The target is an Xre family protein from Eubacteriales, the antitoxin component of a toxin-antitoxin system.

Target sequence: MTDGAALRDWIKSRGFTLKYVSGCLGITPQGLWKKLDGETEFKASEIATFVATLGMSTQVRDTIFFKQNVELKSTNKIEED

The binder is an antibody Fv, numbered sequentially along each chain.

Starting design: VH: QVQLQQSDAELVKPGASVKISCKASGYTFTGFYMHWAKQKPEQGLEWIGYIEPDEGDTKYNEKFKGKATLTADKSSSTAYMQLNSLTSEDSAVYFCKRNHKGHWGQGTTLTVSS VL: DIQMTQSPASLSVSVGETVTITCRASENIKNELAWYQQKQGKSPQLLVYAASRLNDGVPSRFSGSGSGTQYSLKINSLQSEDFGSYYCQHELNLPYTFGGGTRLEIK

Folding the sequences together gives this model.
């Protein structure tokens, strides 16, 4: 489950507009807004783009995109497409 | 090449207002937030706020609300910061910056003479 | 607001030495930390973002590390052009506060 508020904050802290980010993801700005609001889920390829192209740390990636309801001991959980 | 060109140094009297400009070139102006920072001589840096230059949305450090007003003109790729009700505490160097890849303007020195 | 405590405030060192500058955040900032270098009379220049990623064109003698609330900038084999001031800044949430700075001077 994506933390949309944390992701919006991260995008702004890195200096990107939502228009720029949506272009990097290959989606429309409205499509990105829906994902940020939780109406649709981010695809694995989109999450990878945050790391590879937009410079997100793997710690921030895990915190934002991979909800941790309990402490993970052996595996990282990934949102299903 | 990304460049942020700021307006010239200002010398003003207490109570006045100034408007500092930051002209961007070498990148898509509306793709990136523009930030502003303050630096007093021999002091650290303070973050003032940012503007989203396409839609004009702003956020401010609480310390600078009412002091600073950020605007942008996307047709000229220029961001502006207006500082109001100036006092000697406002004497500083002011920078614009694009956080992505750390591009800064050259700084604008403001001197408020008492 | 997240407070950034930077140390030392100043340091006198010789060319060729290894220097470590630290930054402590008042809360977990999740590696959302940048390091800047400012030479006297110049604008700051980004060295490191996301705690450990070098900005384009920054020499490999610079490295960032840390997690949670504790972060460091290391300069190996210091060069004459490395003297100046260094600042950390967190980028987690508003306001994006800076550390107080470290002045690095020639011994």
């Amino acid at each position: 489950m994506t933390d949309g508020a944390a992701l919006r904050d991260w995008i702004k802290s890195r200096g990107f507009t939502l228009k720029y980010v949506s272009g990097c993801l290959g989606i429309t700005p409205q499509g990105l807004w829906k994902k940020l609001d939780g109406e649709t889920e981010f695809k694995a390829s989109e999450i990878a783009t945050f790391v590879a192209t937009l410079g997100m740390s793997t710690q921030v990636r895990d915190t934002i995109f991979f909800k941790q309801n309990v402490e993970l001991k052996s595996t990282n959980k990934i949102e299903e497409d | 090449q990304v460049q942020l060109q700021q307006s010239d140094a200002e010398l003003v009297k207490p109570g006045a207002s100034v408007k500092i400009s930051c002209k961007a070139s070498g990148y898509t102006f509306t793709g990136f937030y523009m930030h502003w920072a303050k630096q007093k001589p021999e002091q650290g840096l303070e973050w003032i706020g940012y503007i989203e230059p396409d839609e004009g949305d702003t956020k401010y450090n609480e310390k600078f609300k009412g002091k600073a007003t950020l605007t942008a003109d996307k047709s000229s790729s220029t961001a502006y910061m207006q500082l109001n009700s100036l006092t000697s505490e406002d004497s500083a160097v002011y920078f614009c910056k694009r956080n992505h890849k750390g591009h800064w303007g050259q700084g604008t020195t403001l001197t408020v003479s008492s | 607001d997240i407070q950034m405590t930077q140390s030392p405030a100043s340091l006198s060192v010789s060319v060729g030495e290894t220097v470590t500058i630290t930054c402590r955040a008042s809360e977990n900032i999740k590696n959302e930390l940048a390091w800047y270098q400012q030479k006297q009379g110049k604008s700051p220049q980004l060295l490191v973002y996301a705690a450990s990623r070098l900005n384009d064109g920054v020499p490999s003698r610079f490295s960032g590390s840390g997690s949670g609330t504790q972060y460091s900038l290391k300069i190996n084999s210091l060069q004459s052009e490395d003297f100046g001031s260094y600042y950390c800044q967190h980028e987690l949430n508003l306001p994006y506060t800076f550390g107080g700075g470290t002045r690095l001077e020639i011994k």

The site spans two stretches of the target. One runs from helical W10 and K12 to R14, through the loop G15 to T17, into helical K19 and Y20. The other runs from V51 to T63, with a loop at G55 to S57. All structures and binding outcomes here are computed rather than measured. Each mutant is compared with the baseline, the best design up to that point.

Light-chain K30, in CDR-L1, only grazes target S57, Q59, V60 and T63. Before K30S goes on an order sheet, is it predicted to hurt binding?

Result: No, it is essentially neutral. Serine makes no lasting contact, and light-chain E32 loses its packing on target V60. The lysine's glancing contacts apparently contribute little, and the baseline stays.

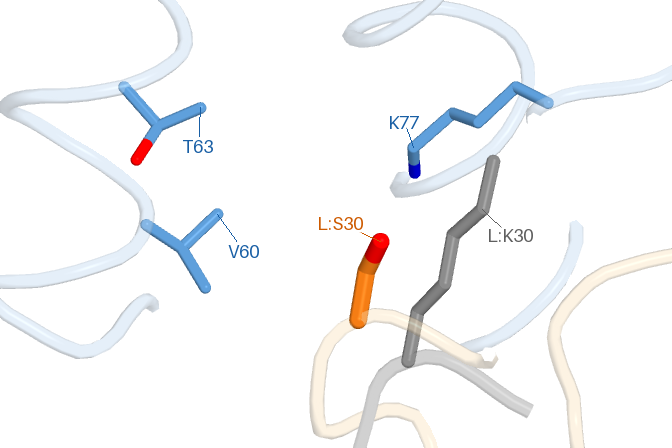
Light-chain K30S near target V60, T63 and K77, with the old side chain gray, the new one orange and target residues blue. Throughout, dashed lines are the polar contacts of just the one model drawn; the text follows the consensus of the predictions, so the two can differ.

Heavy-chain H35, in CDR-H1, has no steady contact with the target. Does H35W reduce the predicted affinity?

Result: No, it leaves it about as is. Even the large indole ring only brushes target S13, R14 and G15, probably too lightly to matter. Histidine stays.

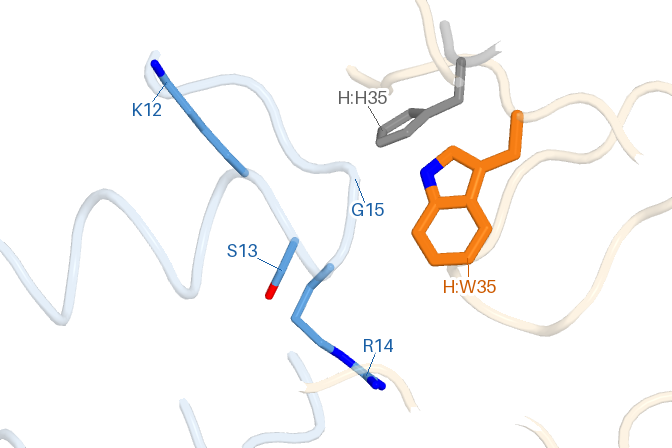
Heavy-chain H35W with target K12, S13, R14 and G15.

Heavy-chain Y33, in CDR-H1, lies against target K12, G15, F16 and T17, and its backbone hydrogen-bonds to that of G15. Does the Y33P mutant gain or lose predicted affinity?

Result: It loses affinity, and the complex cannot be placed with confidence. Proline lacks both the aromatic ring and a backbone NH, so packing and hydrogen bonding could each suffer. Tyrosine stays.

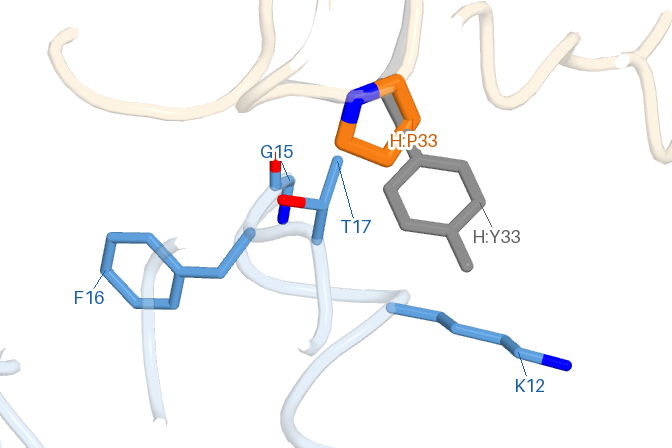
Heavy-chain Y33P laid onto the earlier design's pose, with target K12, G15, F16 and T17.

Heavy-chain F32, in CDR-H1, rests against target F16 and Y20, while light-chain N31, in CDR-L1, skims S57 and Q59. Is the predicted effect of heavy-chain F32W with light-chain N31T positive, negative or null?

Result: Negative, with no reliable pose to inspect. Tryptophan may be too bulky for this aromatic contact, but the threonine could also be responsible. Neither edit is kept.

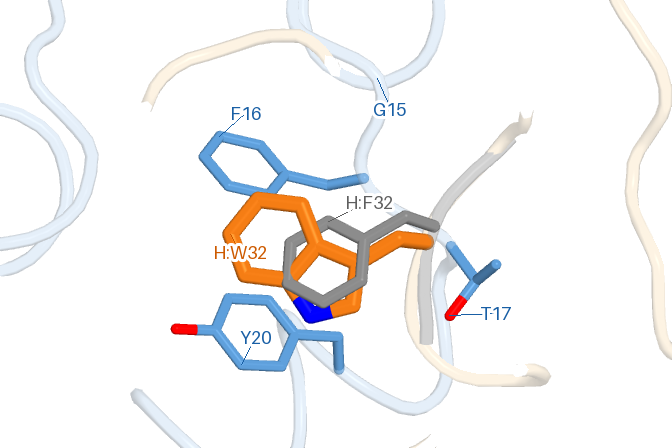
Heavy-chain F32W with target G15, F16, T17 and Y20.

Heavy-chain T30, in CDR-H1, hydrogen-bonds through its backbone to target T17. How would you characterise the effect of T30S on binding?

Result: Neutral, with predicted binding about unaltered. Serine keeps only a faint contact with T17, and light-chain R53 loses its hydrogen bond to the backbone of target M56. Neither bond seems decisive, and the baseline stands.

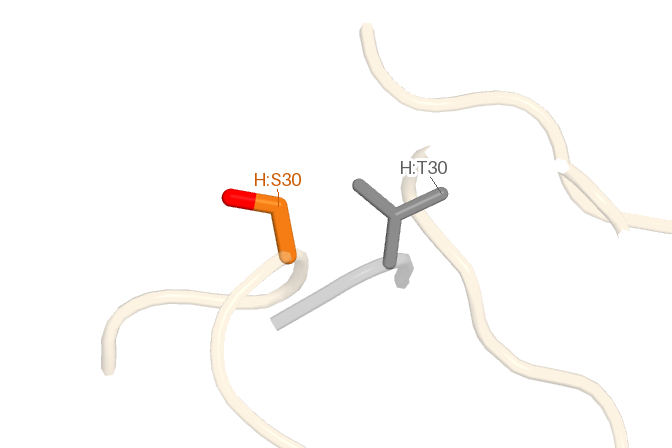
Heavy-chain T30S, with no target residue close enough to be drawn.

Return to heavy-chain F32 and its contact with target F16 and Y20. Before we order F32P, do you expect it to hurt binding?

Result: Yes, predicted binding suffers, and no trustworthy pose emerges. Proline removes the aromatic ring and constrains the loop's backbone, either of which could explain the loss. Phenylalanine stays.

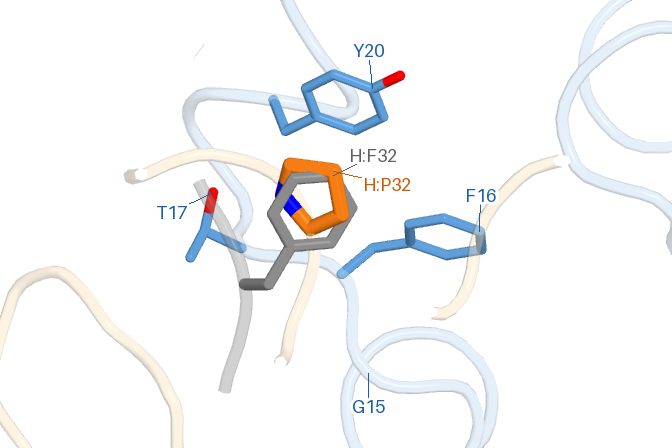
Heavy-chain F32P with target G15, F16, T17 and Y20.

In CDR-H2, heavy-chain E52 leans on target T17 and heavy-chain D54 forms a salt bridge with K19. Do E52T and D54Q together reduce affinity?

Result: Yes, they are predicted to reduce it, and the pose is uncertain. Removing negative charge near a target lysine is a plausible cause, as is shortening residue 52, but the edits cannot be separated. Both are dropped.

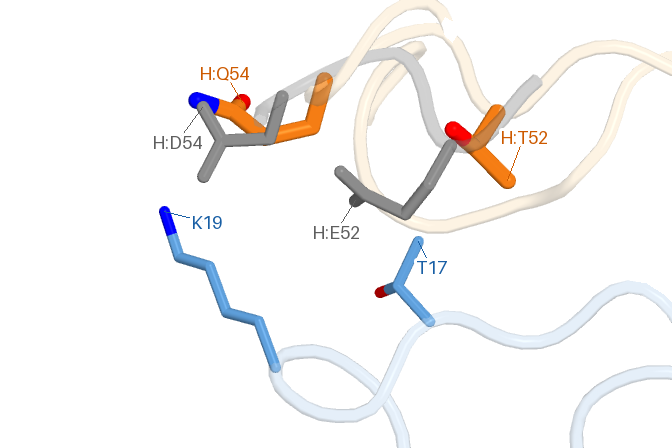
Heavy-chain E52T and D54Q with target T17 and K19.

Heavy-chain G31, in CDR-H1, uses its backbone to hydrogen-bond with target T17, and light-chain N31 lightly touches S57 and Q59. Does a mutant with heavy-chain G31D and light-chain N31G gain or lose affinity?

Result: It gains a great deal of predicted affinity and becomes the baseline. The aspartate preserves the T17 bonds, adds a salt bridge with target K19 and packs against Y20. The new glycine's backbone hydrogen-bonds to target Q59. A side chain may fill vacant space on one side while a smaller residue allows a closer approach on the other, but neither edit can claim the gain alone.

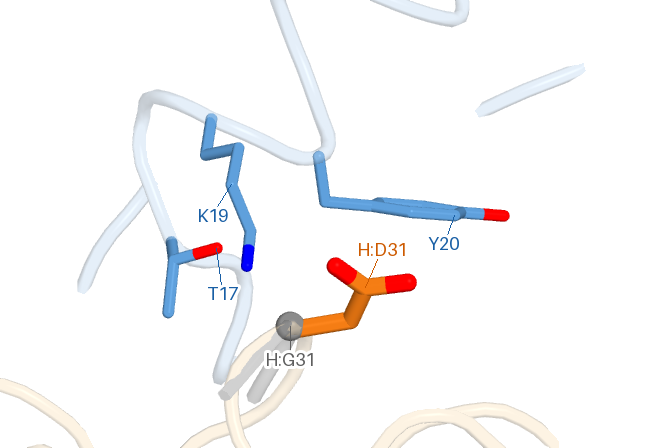
Heavy-chain G31D with target T17, K19 and Y20.

Light-chain L92, in CDR-L3, makes only slight contact with target S13. Is the effect of L92E on affinity positive, negative or null?

Result: Negative in the prediction, so leucine stays. Glutamate finds no steady partner, and light-chain R53 loses its bond to the backbone of target M56. That bond also vanished without penalty in heavy-chain T30S, so the contacts do not really explain this loss.

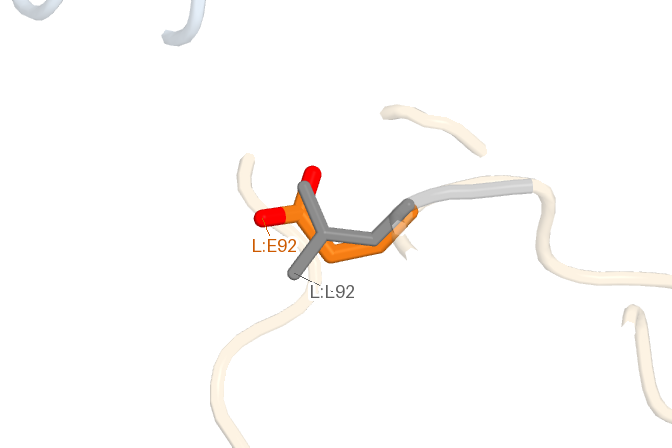
Light-chain L92E, with no target residue near enough to be drawn.

Light-chain E32, in CDR-L1, now hydrogen-bonds to target W10 and S57, packs against W10 and V60, and forms a salt bridge with R14. How would you characterise the effect of E32Q?

Result: Favourable: predicted binding improves, and this mutant becomes the baseline. Glutamine keeps the packing but trades the earlier polar contacts for a hydrogen bond to target S13, while the backbone of light-chain G66 gains one to Q59. A neutral amide may be easier than a charge to bury beside W10 and V60, even at the price of a salt bridge.

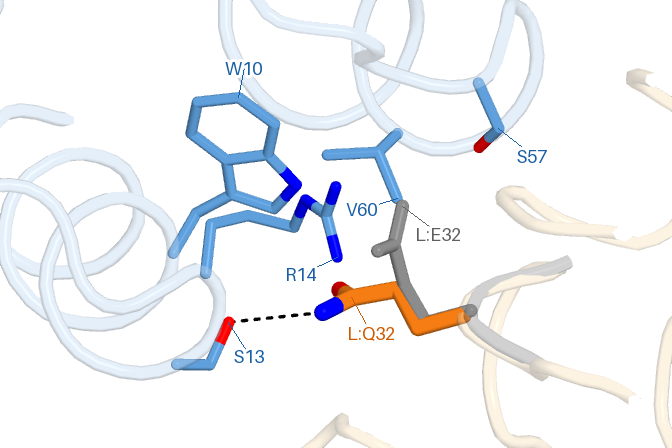
Light-chain E32Q with target W10, S13, R14, S57 and V60.

Heavy-chain F32 still sits against target F16 and Y20. Before we order F32Y, which adds just a hydroxyl, is it expected to hurt binding?

Result: Yes, predicted binding suffers badly, and phenylalanine stays. Tyrosine keeps the packing and even hydrogen-bonds to Y20, but light-chain G31 loses its bond to target Q59. Accommodating the hydroxyl may shift the binder enough to disturb the far side of the interface.

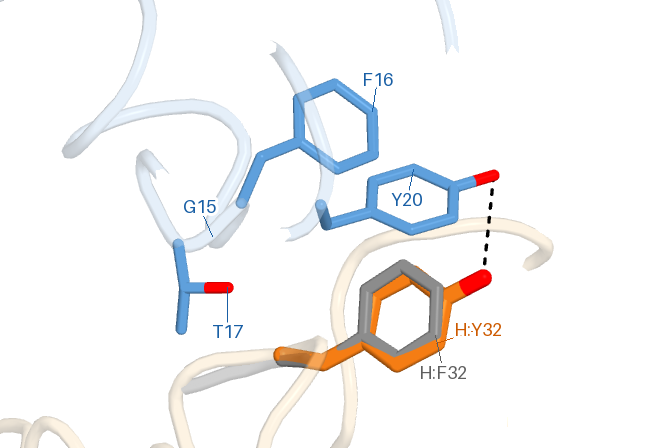
Heavy-chain F32Y with target G15, F16, T17 and Y20.

Heavy-chain E52 packs against target T17, and heavy-chain N99, in CDR-H3, hydrogen-bonds to the backbone of S13. Do E52I and N99S together reduce affinity?

Result: Yes, predicted affinity falls sharply, and both are dropped. Isoleucine hardly reaches T17, while serine switches to target G15, touching it and bonding to its backbone. Heavy-chain Y33 loses its T17 packing and light-chain G66 its Q59 bond, although light-chain Q32 gains a bond to S57. A looser hold around T17 may be the cost, but either edit could be responsible.

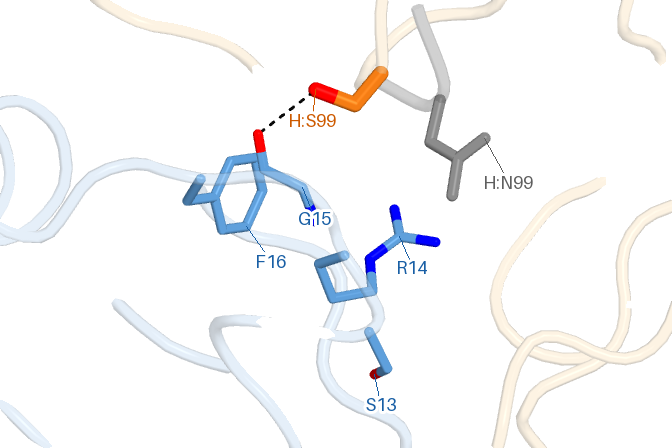
Heavy-chain N99S with target S13, R14, G15 and F16.

Heavy-chain Y33 currently covers target G15, F16 and T17, with its backbone bonded to that of G15. Does the Y33S mutant gain or lose affinity?

Result: It loses predicted affinity, so tyrosine stays. Serine retains the G15 contacts but not those with F16 and T17, and heavy-chain E52 leaves T17 for a salt bridge with target K12. Since the backbone bond survives, the missing ring is the likely cause, which also fits the proline result.

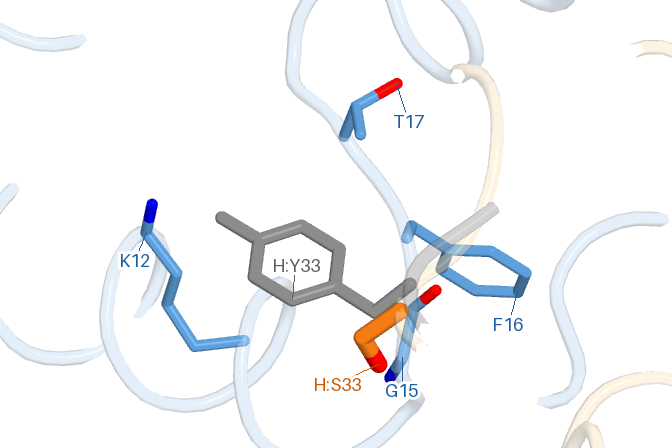
Heavy-chain Y33S with target K12, G15, F16 and T17.

Consider heavy-chain F32, against target F16 and Y20, with a different ring. Is the effect of F32H positive, negative or null?

Result: Negative, by the prediction, and the baseline stands. Histidine touches the same partners, while light-chain G66 loses its bond to target Q59. Taken with the other substitutions here, this suggests that the spot prefers a nonpolar ring of phenylalanine's size.

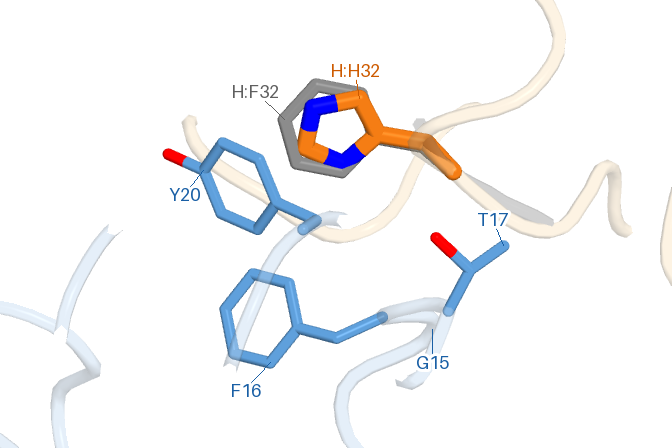
Heavy-chain F32H with target G15, F16, T17 and Y20.

Light-chain E91, in CDR-L3, forms a salt bridge with target R14 and a hydrogen bond from its backbone to S13. How would you characterise the effect of E91L?

Result: Unfavourable: predicted binding suffers, and glutamate stays. Leucine keeps the backbone bond, and light-chain Q32 gains a hydrogen bond to target W10, but the salt bridge is gone. With light-chain residue 32 already neutral, R14 probably depends on this acid.

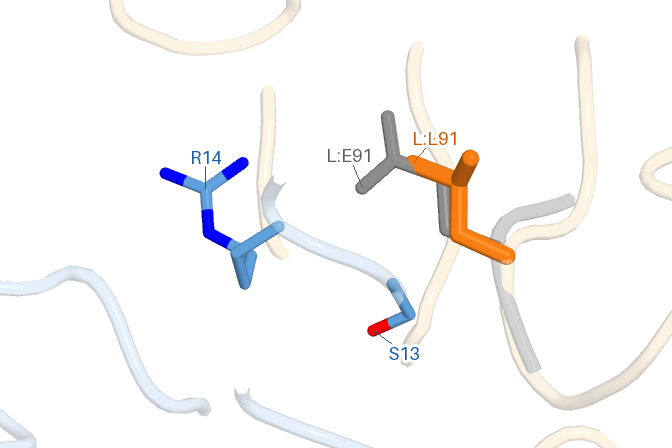
Light-chain E91L with target S13 and R14.

Heavy-chain D31 bonds to target T17 through its backbone, pairs with K19 and packs against Y20. Before we order D31L, is it predicted to hurt binding?

Result: No, it is essentially neutral, and aspartate stays. Leucine preserves the T17 bonds and packs against both K19 and Y20, while light-chain G66 loses its Q59 bond. The salt bridge therefore looks replaceable, perhaps because lysine's long hydrocarbon stem also offers a surface for packing.

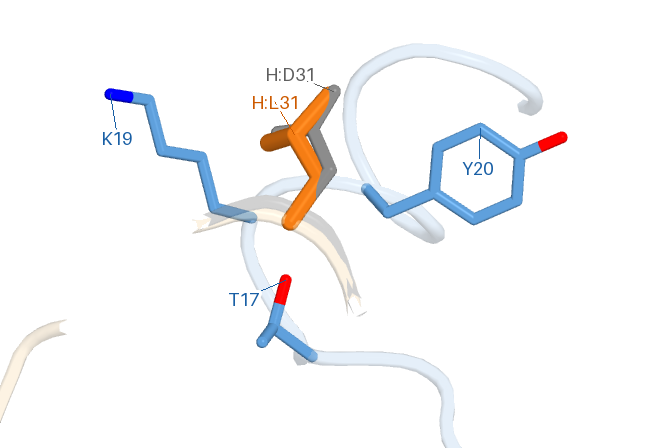
Heavy-chain D31L with target T17, K19 and Y20.

Light-chain Y96, in CDR-L3, presses against target S13. Does Y96L reduce affinity?

Result: No, it raises the predicted affinity, and the edit is kept. Leucine still touches S13. Light-chain K30 now packs against target Q59, and light-chain Q32 hydrogen-bonds to W10 and the backbone of G55. In exchange, the light chain loses the contacts of Q32 with V60, R53 with V51 and G66 with Q59. The smaller side chain may let this chain settle into a better fit.

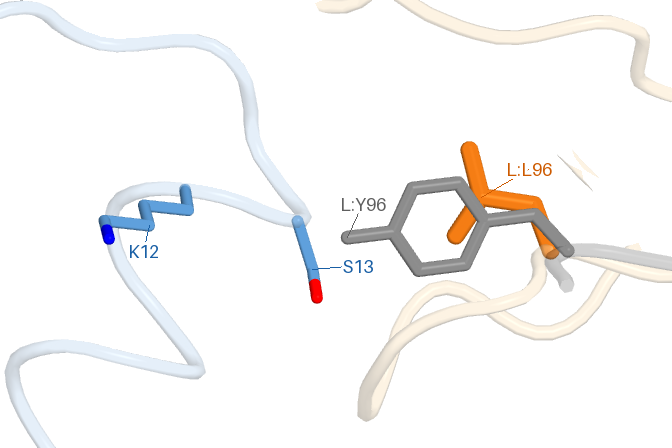
Light-chain Y96L with target K12 and S13.

This mutant is the best overall, carrying heavy-chain G31D and light-chain N31G, E32Q and Y96L. Its modelled interface is confident, and it is predicted to bind far better than the starting design.

Final design: VH: QVQLQQSDAELVKPGASVKISCKASGYTFTDFYMHWAKQKPEQGLEWIGYIEPDEGDTKYNEKFKGKATLTADKSSSTAYMQLNSLTSEDSAVYFCKRNHKGHWGQGTTLTVSS VL: DIQMTQSPASLSVSVGETVTITCRASENIKGQLAWYQQKQGKSPQLLVYAASRLNDGVPSRFSGSGSGTQYSLKINSLQSEDFGSYYCQHELNLPLTFGGGTRLEIK

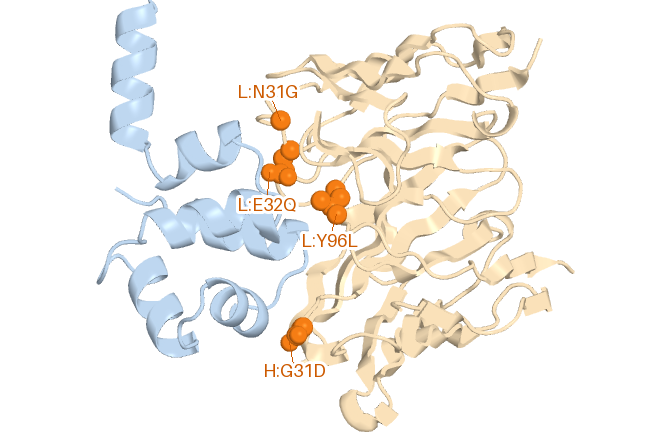
The whole final complex, with the target pale blue, the binder pale orange and side chains that differ from the start as orange spheres.

So what does this target want? The predictions favour backbone hydrogen bonds from heavy-chain residues 31 and 33 to target T17 and G15, supported by aromatic packing: phenylalanine at heavy-chain 32 against F16 and Y20, and tyrosine at heavy-chain 33 across the loop. Heavy-chain 31 accepts either aspartate or leucine against K19 and Y20.

On the light chain, they favour an acid at 91 for target R14, neutral glutamine at 32 beside W10, and leucine over tyrosine at 96 against S13. Glycine at light-chain 31, near Q59, belongs to the best design, though it was never tested alone.

The predictions argue against proline at heavy-chain 32 or 33, a more polar ring at 32, a small side chain at 33, and glutamate at light-chain 92. They also favour leaving heavy-chain E52, D54 and N99 alone, although these were changed only in pairs. An added hydrogen bond or salt bridge does not by itself promise better predicted binding, so judge each edit by the fit of the whole interface.